# Substitutions in a minibinder against a hemerythrin-like protein

The target is a hemerythrin-like domain-containing protein.

Target sequence: MELKNYMEQHDRIREELVILKTLCKNRDLEQTASEIALHINSLAGKLKIHLSSEDQYLYPAFLRSGDSKLVSQAEEYQREMGNLLSMFTEFKEKYNTKIKILSEKESFFGEAEKIMRSIDMRMQKEESGLYRLVR

Starting binder: GEEEAYRLAARLPPEAQRISRRFIRYYVLVRRILRRLGLENEEGQAFLEELAGIYRAAMARVAPDAPEEAEAIIAAL

Structure prediction before any mutation:
Amino acid sequence: MELKNYMEQHDRIREELVILKTLCKNRDLEQTASEIALHINSLAGKLKIHLSSEDQYLYPAFLRSGDSKLVSQAEEYQREMGNLLSMFTEFKEKYNTKIKILSEKESFFGEAEKIMRSIDMRMQKEESGLYRLVR
Amino acid sequence: GEEEAYRLAARLPPEAQRISRRFIRYYVLVRRILRRLGLENEEGQAFLEELAGIYRAAMARVAPDAPEEAEAIIAAL
């Protein structure tokens, strides 16, 4: 089922976020940076797959829904996702290896929290629209 | 343990079951990582309780008449 597969991708992304949040509880980046970088790269791959699923499922479903709120949101959601991916790409390039994380320790935790929160908020917006659609 | 928590979740309506199974998976995963990092301390417990709190709130929305089911699942873990 397309909705079920779409929601599984959200669960995969949430799992990466949970792992990253847990690793960040250990503030000694010397111990965790290598594993953090691994999961930043894994998250990047999952976000890339999900972008394709938005184009193939989310936006067509909203545009065909007959619900004027969902139709008007489709373009806005595409633009917002472009912004989020740009922010995430910048974050990934800055922090996707142990050496890079350790070079910018002072900024890492704040920037990681910001990007993870942005991803969570985006997934919540998508789910709200999808639940409205299937209602 | 984890098996009992999943058994309890299996008795729930579909949406409550989905939320509960996701919570169980994340709770076990987080606990495993915290153990590996040597963080089975007050901070690690506070994080596990934060996860449980989020779960309680989600279950209150989808199953408001039966808060004891969420508590039973948390207790099994």
């Amino acid at each position: 089922m397309e909705l079920k597969n779409y929601m599984e991708q959200h669960d995969r992304i949430r799992e990466e976020l949970v792992i990253l949040k847990t690793l960040c509880k250990n503030r000694d980046l010397e111990q965790t940076a290598s594993e953090i970088a691994l999961h930043i790269n894994s998250l990047a791959g999952k976000l890339k797959i999900h972008l394709s699923s938005e184009d193939q499922y989310l936006y067509p479903a909203f545009l065909r829904s007959g619900d004027s709120k969902l139709v008007s949101q489709a373009e806005e959601y595409q633009r917002e996702m472009g912004n989020l991916l740009s922010m995430f790409t910048e974050f990934k390039e800055k922090y996707n290896t142990k050496i890079k994380i350790l070079s910018e320790k002072e900024s890492f935790f704040g920037e990681a929290e910001k990007i993870m929160r942005s991803i969570d908020m985006r997934m919540q917006k998508e789910e709200s629209g999808l639940y409205r659609l299937v209602r | 343990g984890e098996e009992e928590a999943y058994r309890l979740a299996a008795r729930l309506p579909p949406e409550a079951q989905r939320i509960s199974r996701r919570f169980i998976r994340y709770y076990v995963l987080v606990r495993r990582i915290l153990r590996r990092l040597g963080l089975e301390n007050e901070e690690g417990q506070a994080f596990l309780e934060e996860l449980a709190g989020i779960y309680r709130a989600a279950m209150a929305r989808v199953a408001p008449d039966a808060p004891e089911e969420a508590e039973a699942i948390i207790a099994a873990l």

All structures and changes in binding are computed predictions, unconfirmed by measurement.

## V28R/A58S

Problem: Binder V28 in helix 2 and A58 in helix 3 make no steady target contact. Is V28R/A58S expected to bind less well than the starting design?

Solution: No, better binding is expected, and this mutant becomes the current lead. Neither new residue contacts the target steadily. Elsewhere, binder E15 hydrogen-bonds to target Y131, and binder R18 and R22 gain contacts with target D11. The effect may be indirect, and neither substitution can be credited alone.

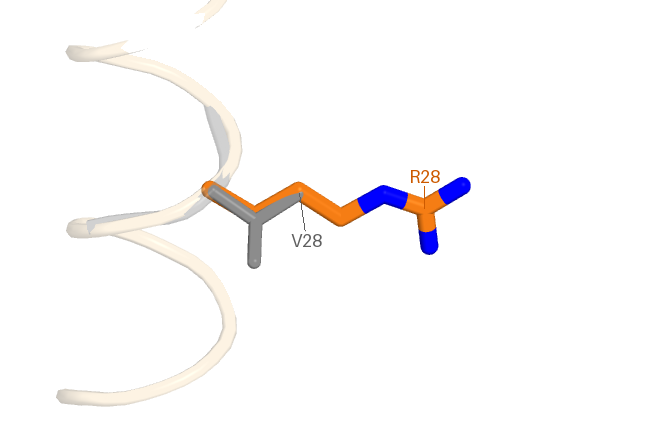
V28R, with the old side chain gray and the new one orange; target residues, blue in close-ups, are too distant to appear. Dashes in these pictures mark polar contacts in a single prediction; the text counts only contacts that most of the models share.

## E43L

Problem: Binder E43, in helix 3, grazes target K25. Can E43L be regarded as beneficial?

Solution: No, it is predicted to be detrimental. Leucine also only grazes K25, and binder R22 stops packing against target D11. Removing a negative charge near the lysine probably costs some attraction.

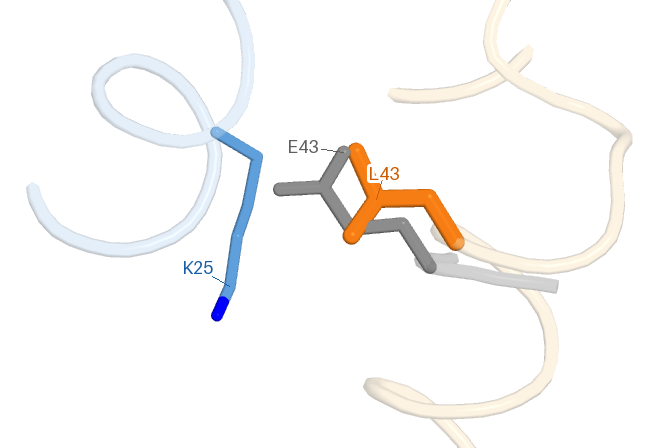
E43L beside target K25.

## R36Y

Problem: Binder R36, in helix 2, forms a salt bridge with target E35. Is R36Y predicted to improve on the current lead?

Solution: No, it is a large predicted step backward. The mutant cannot be placed reliably on the target, so its contacts are unknown. A bulky, rigid ring may fit this site poorly.

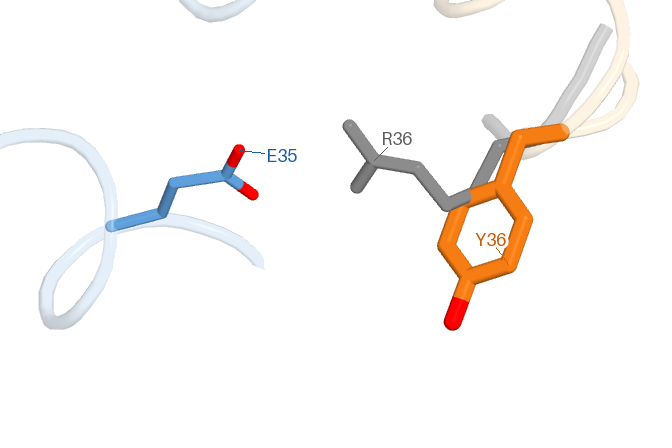
R36Y laid onto the earlier pose, with target E35.

## F47L

Problem: Binder F47, in helix 3, rests against target K21, T22 and K25. Does F47L help, hurt or change nothing?

Solution: It helps predicted binding and becomes the current lead. Leucine keeps all three contacts, while binder E50 gains a salt bridge with target K21. The smaller side chain may let that pair approach without sacrificing packing.

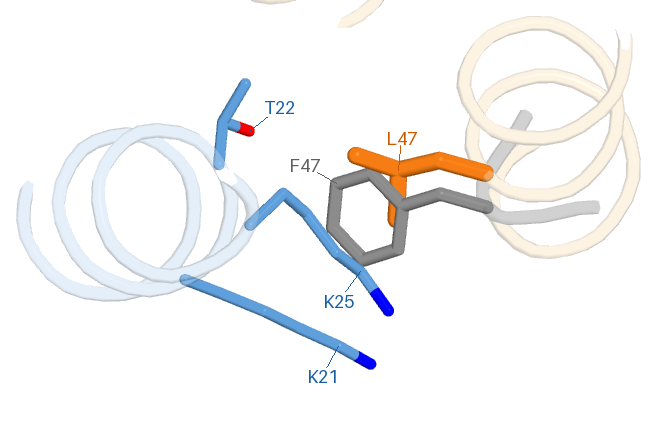
F47L with target K21, T22 and K25.

## L47V

Problem: Binder L47 now packs against target K21, T22 and K25. What is the predicted binding outcome of L47V?

Solution: No meaningful shift is predicted, and leucine stays. Valine only brushes target V18, T22 and K25, while binder R22 gains packing against target R12. Close packing at 47 appears dispensable.

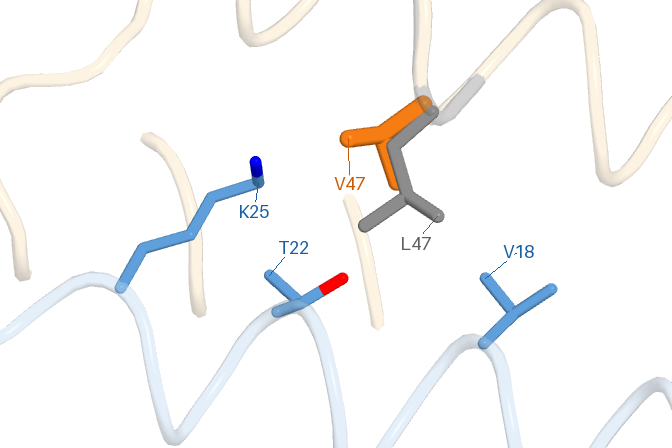
L47V with target V18, T22 and K25, the old binder laid onto the new pose.

## R36N

Problem: Binder R36 pairs with target E35. Does R36N compromise predicted binding?

Solution: No, it is predicted to match the current lead. N36 makes a backbone hydrogen bond with target Q31, binder R32 takes over the E35 salt bridge, and binder Y26 hydrogen-bonds to target K46. These contacts may compensate, suggesting that tyrosine's problem goes beyond lost charge.

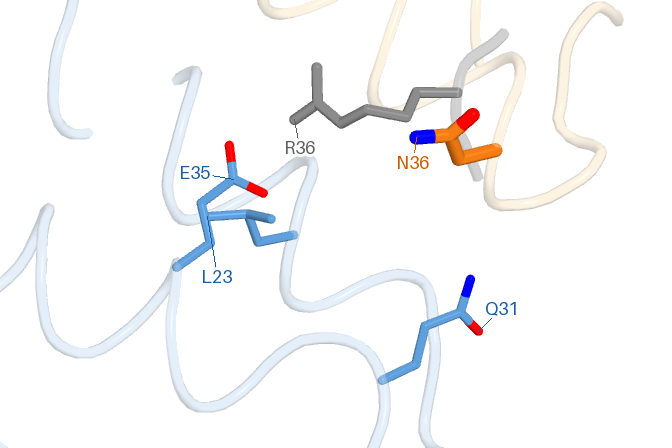
R36N with target L23, Q31 and E35.

## R36Y/L37V

Problem: Next to binder R36 and its salt bridge, L37 packs against target L23, N26 and T32. Is R36Y/L37V expected to bind less well than the current lead?

Solution: Yes, it is predicted to bind far less well. The pose shifts: Y36 leans on target Q31 and hydrogen-bonds to its backbone, V37 retains only N26, and binder L47 leaves target K25. R36Y alone fares similarly, so tyrosine is the likely cause, and valine's share is unknown.

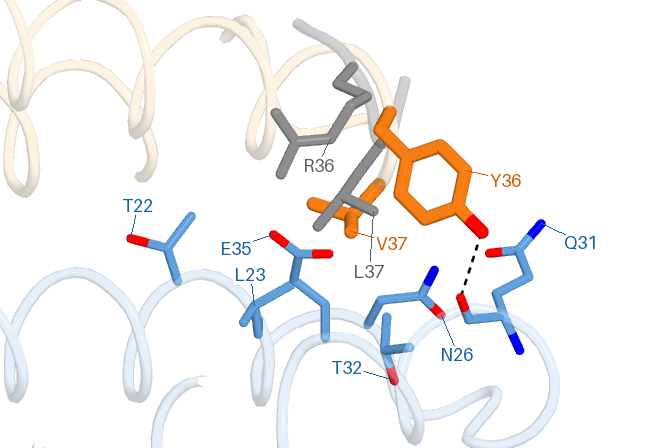
R36Y/L37V with target T22, L23, N26, Q31, T32 and E35.

## L34S

Problem: Binder L34, in helix 2, lies against target T22. Can L34S be regarded as beneficial?

Solution: No, it is predicted to be inconsequential. Serine scarcely reaches T22, suggesting that this leucine's packing contributes little.

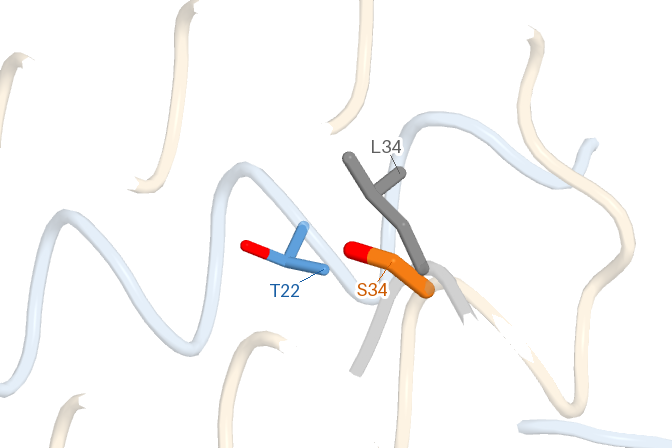
L34S beside target T22.

## E15V

Problem: Binder E15, in helix 2, packs against target Y131 and hydrogen-bonds to it. Is E15V predicted to be an improvement?

Solution: No, predicted binding is roughly equal. Valine makes no steady target contact, so the Y131 interaction seems expendable.

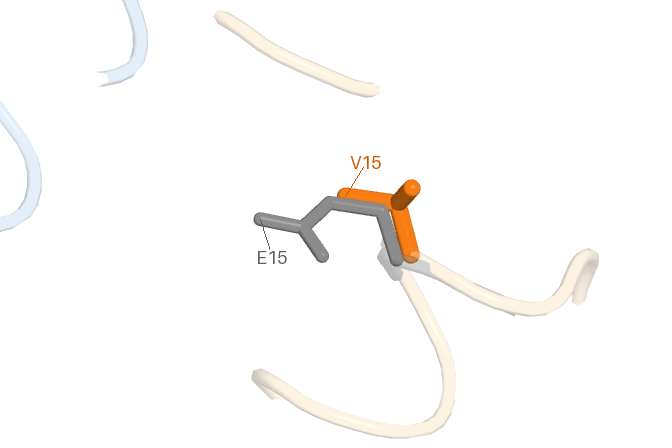
E15V, the old binder laid onto the new pose, with no target residue near enough to draw.

## Y26R

Problem: Binder Y26, in helix 2, packs against target R14, E15 and V18 and hydrogen-bonds to the backbone of target D11. Does Y26R help, hurt or change nothing?

Solution: It helps predicted binding and becomes the current lead. Arginine trades those contacts for a salt bridge with target E15, and binder R22 gains packing against target R12. The charge pair plausibly outweighs both the lost ring contacts and R26's proximity to the positive target K46.

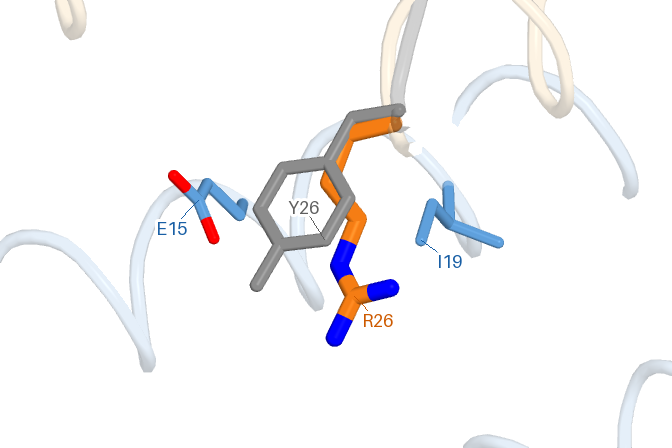
Y26R with target E15 and I19, the old binder laid onto the new pose.

## R36N/I54Q

Problem: Binder R36 pairs with target E35, while I54, in helix 3, packs against target D11, R14 and E15. What is the predicted binding outcome of R36N/I54Q?

Solution: No meaningful shift is predicted. N36 again makes a backbone hydrogen bond with target Q31, and Q54 keeps only R14. Binder R22 gains a salt bridge with target E15, possibly offsetting the lost packing, although binder R18 nears the like-charged target R12.

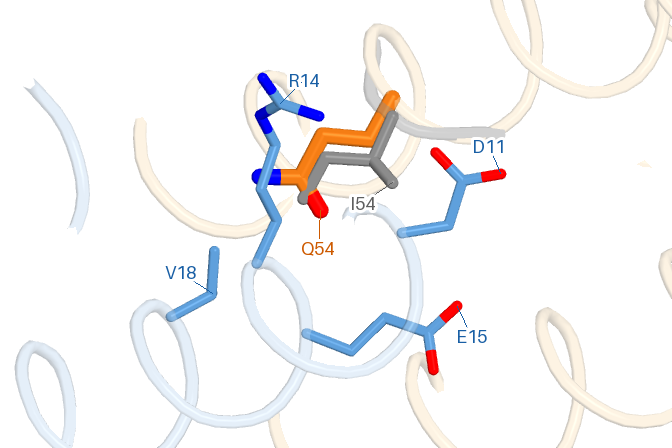
I54Q with target D11, R14, E15 and V18.

## I54R

Problem: Binder I54 lies against target D11, R14 and E15. Does I54R compromise predicted binding?

Solution: Yes, it weakens predicted binding. Like glutamine, arginine packs only against R14, and binder R22 again pairs with target E15. The likely difference is repulsion between binder R54 and target R14.

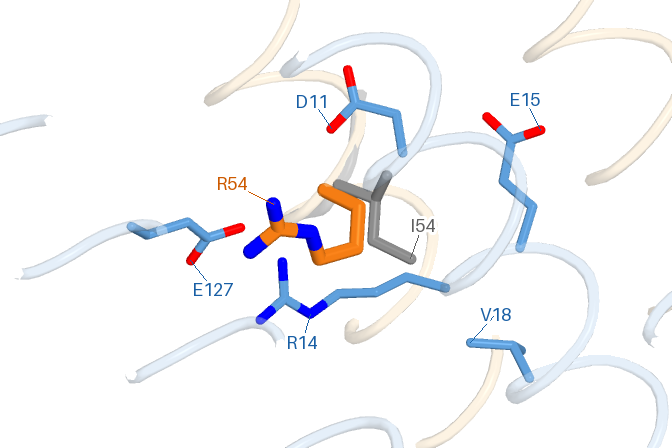
I54R with target D11, R14, E15, V18 and E127.

## R28V

Problem: Binder R28 has no steady target contact. Is the reversion R28V expected to bind less well than the current lead?

Solution: No, comparable binding is expected. Valine makes no steady contact either. This hints that A58S matters more in the first mutant, although the binder has since changed elsewhere.

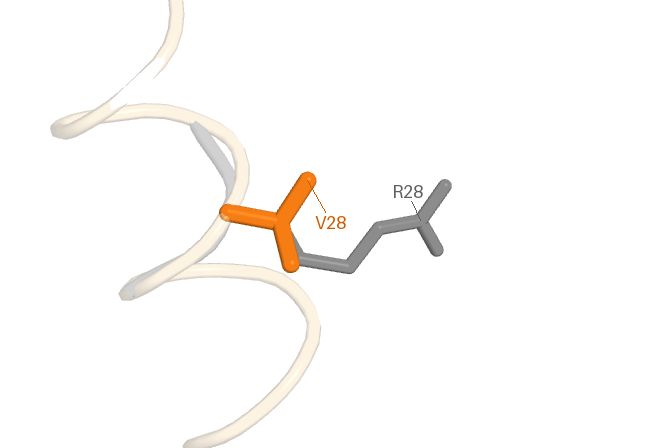
R28V, with no target residue near enough to draw.

## E15M

Problem: In the current lead, binder E15 forms a salt bridge with target K4. Can E15M be regarded as beneficial?

Solution: No, its predicted effect is negligible. Methionine finds no steady partner, while binder R22 pairs with target E15. As with valine, binder position 15 seems tolerant.

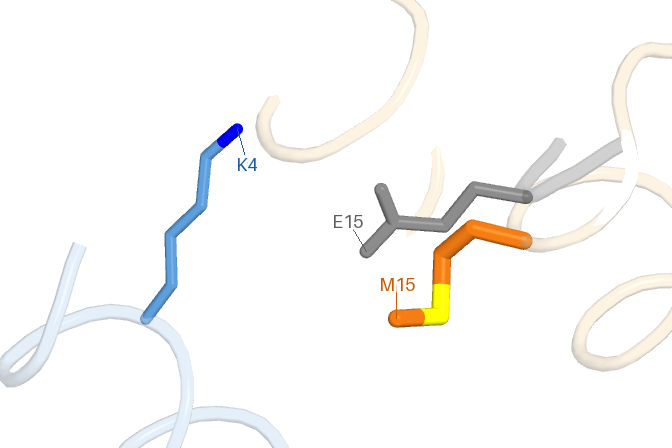
E15M near target K4.

## R22K

Problem: Binder R22, in helix 2, forms a salt bridge with target E8 and packs against the like-charged target R12. Is R22K predicted to be an improvement?

Solution: No, the two are predicted to bind about equally. Lysine loses the bridge and only grazes R12, while binder R26 no longer sits near target K46. Reduced repulsion may balance the lost attraction.

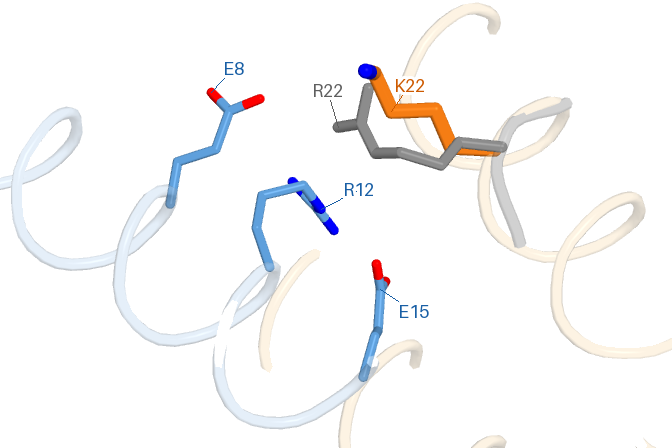
R22K with target E8, R12 and E15.

## L37Q

Problem: Binder L37 packs against target N26 and T32. Does L37Q help, hurt or change nothing?

Solution: It is predicted to be neutral. Glutamine keeps N26 and hydrogen-bonds to the backbone of target L23, while binder R22 pairs with target E15. Polar contacts may make up for the lost T32 packing.

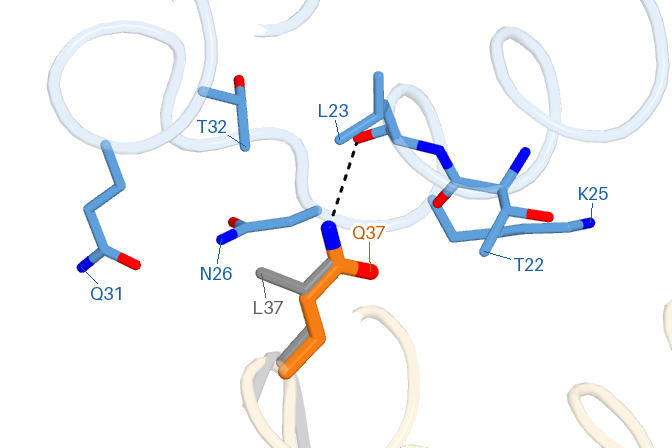
L37Q with target T22, L23, K25, N26, Q31 and T32.

## L34R

Problem: Binder L34 rests on target T22. What is the predicted binding outcome of L34R?

Solution: Predicted binding hardly changes. Arginine only skims T22, and binder L37 gains packing against target L23. Together with serine, this suggests that position 34 accepts very different side chains.

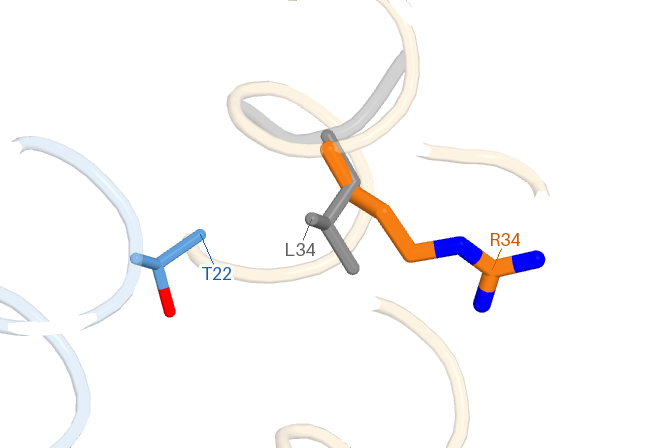
L34R beside target T22.

## R18E

Problem: Binder R18, in helix 2, has no steady target contact in the current lead. Does R18E compromise predicted binding?

Solution: No, predicted binding matches the current lead. Glutamate also lacks a steady partner, which may explain why reversing the charge matters little. A hydrogen bond between binder S58 and target D11 disappears, so that bond seems nonessential.

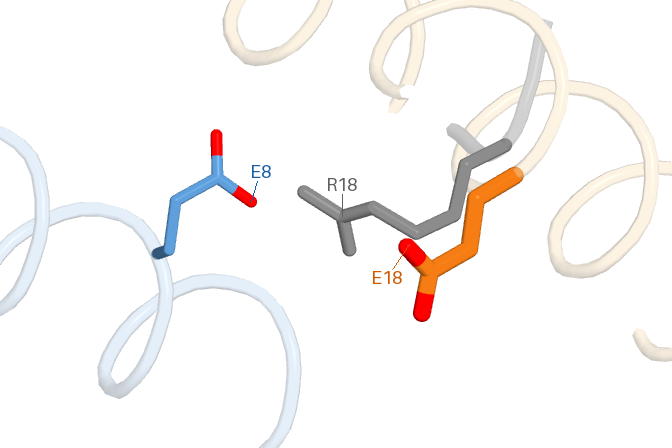
R18E near target E8.

## The final design

The best design carries Y26R, V28R, F47L and A58S. It is predicted to bind far better than the starting design, with a confidently modelled interface.

Final binder: GEEEAYRLAARLPPEAQRISRRFIRRYRLVRRILRRLGLENEEGQALLEELAGIYRASMARVAPDAPEEAEAIIAAL

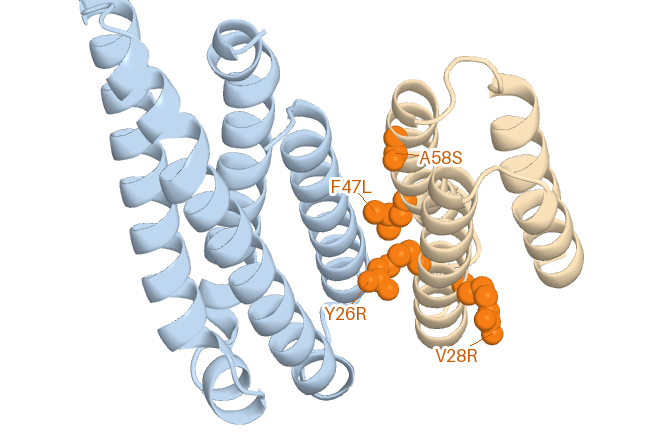
The final complex, with the target pale blue, the binder pale orange and the substituted side chains as orange spheres.

## What the target wants

The predictions favor a hydrophobic core bordered by complementary charges. Binder L29, V30, I33 and L47 cover target I19, T22, L23 and K25, although the first three are untested. At 47, leucine is preferred to phenylalanine, and valine does about as well.

Among the charges, the predictions favor arginine at binder 26, facing target E15, and glutamate at 43, facing target K25. Binder E50 and R61 add salt bridges with target K21 and D11, also untested by substitution. Position 36 suits arginine or asparagine, and 54 suits an uncharged side chain such as isoleucine. Binder positions 15, 18, 22, 28 and 34 tolerate the changes tried, and 37 accepts glutamine.

The predictions argue against tyrosine at 36, leucine in place of E43, and a positive charge at 54 beside target R14.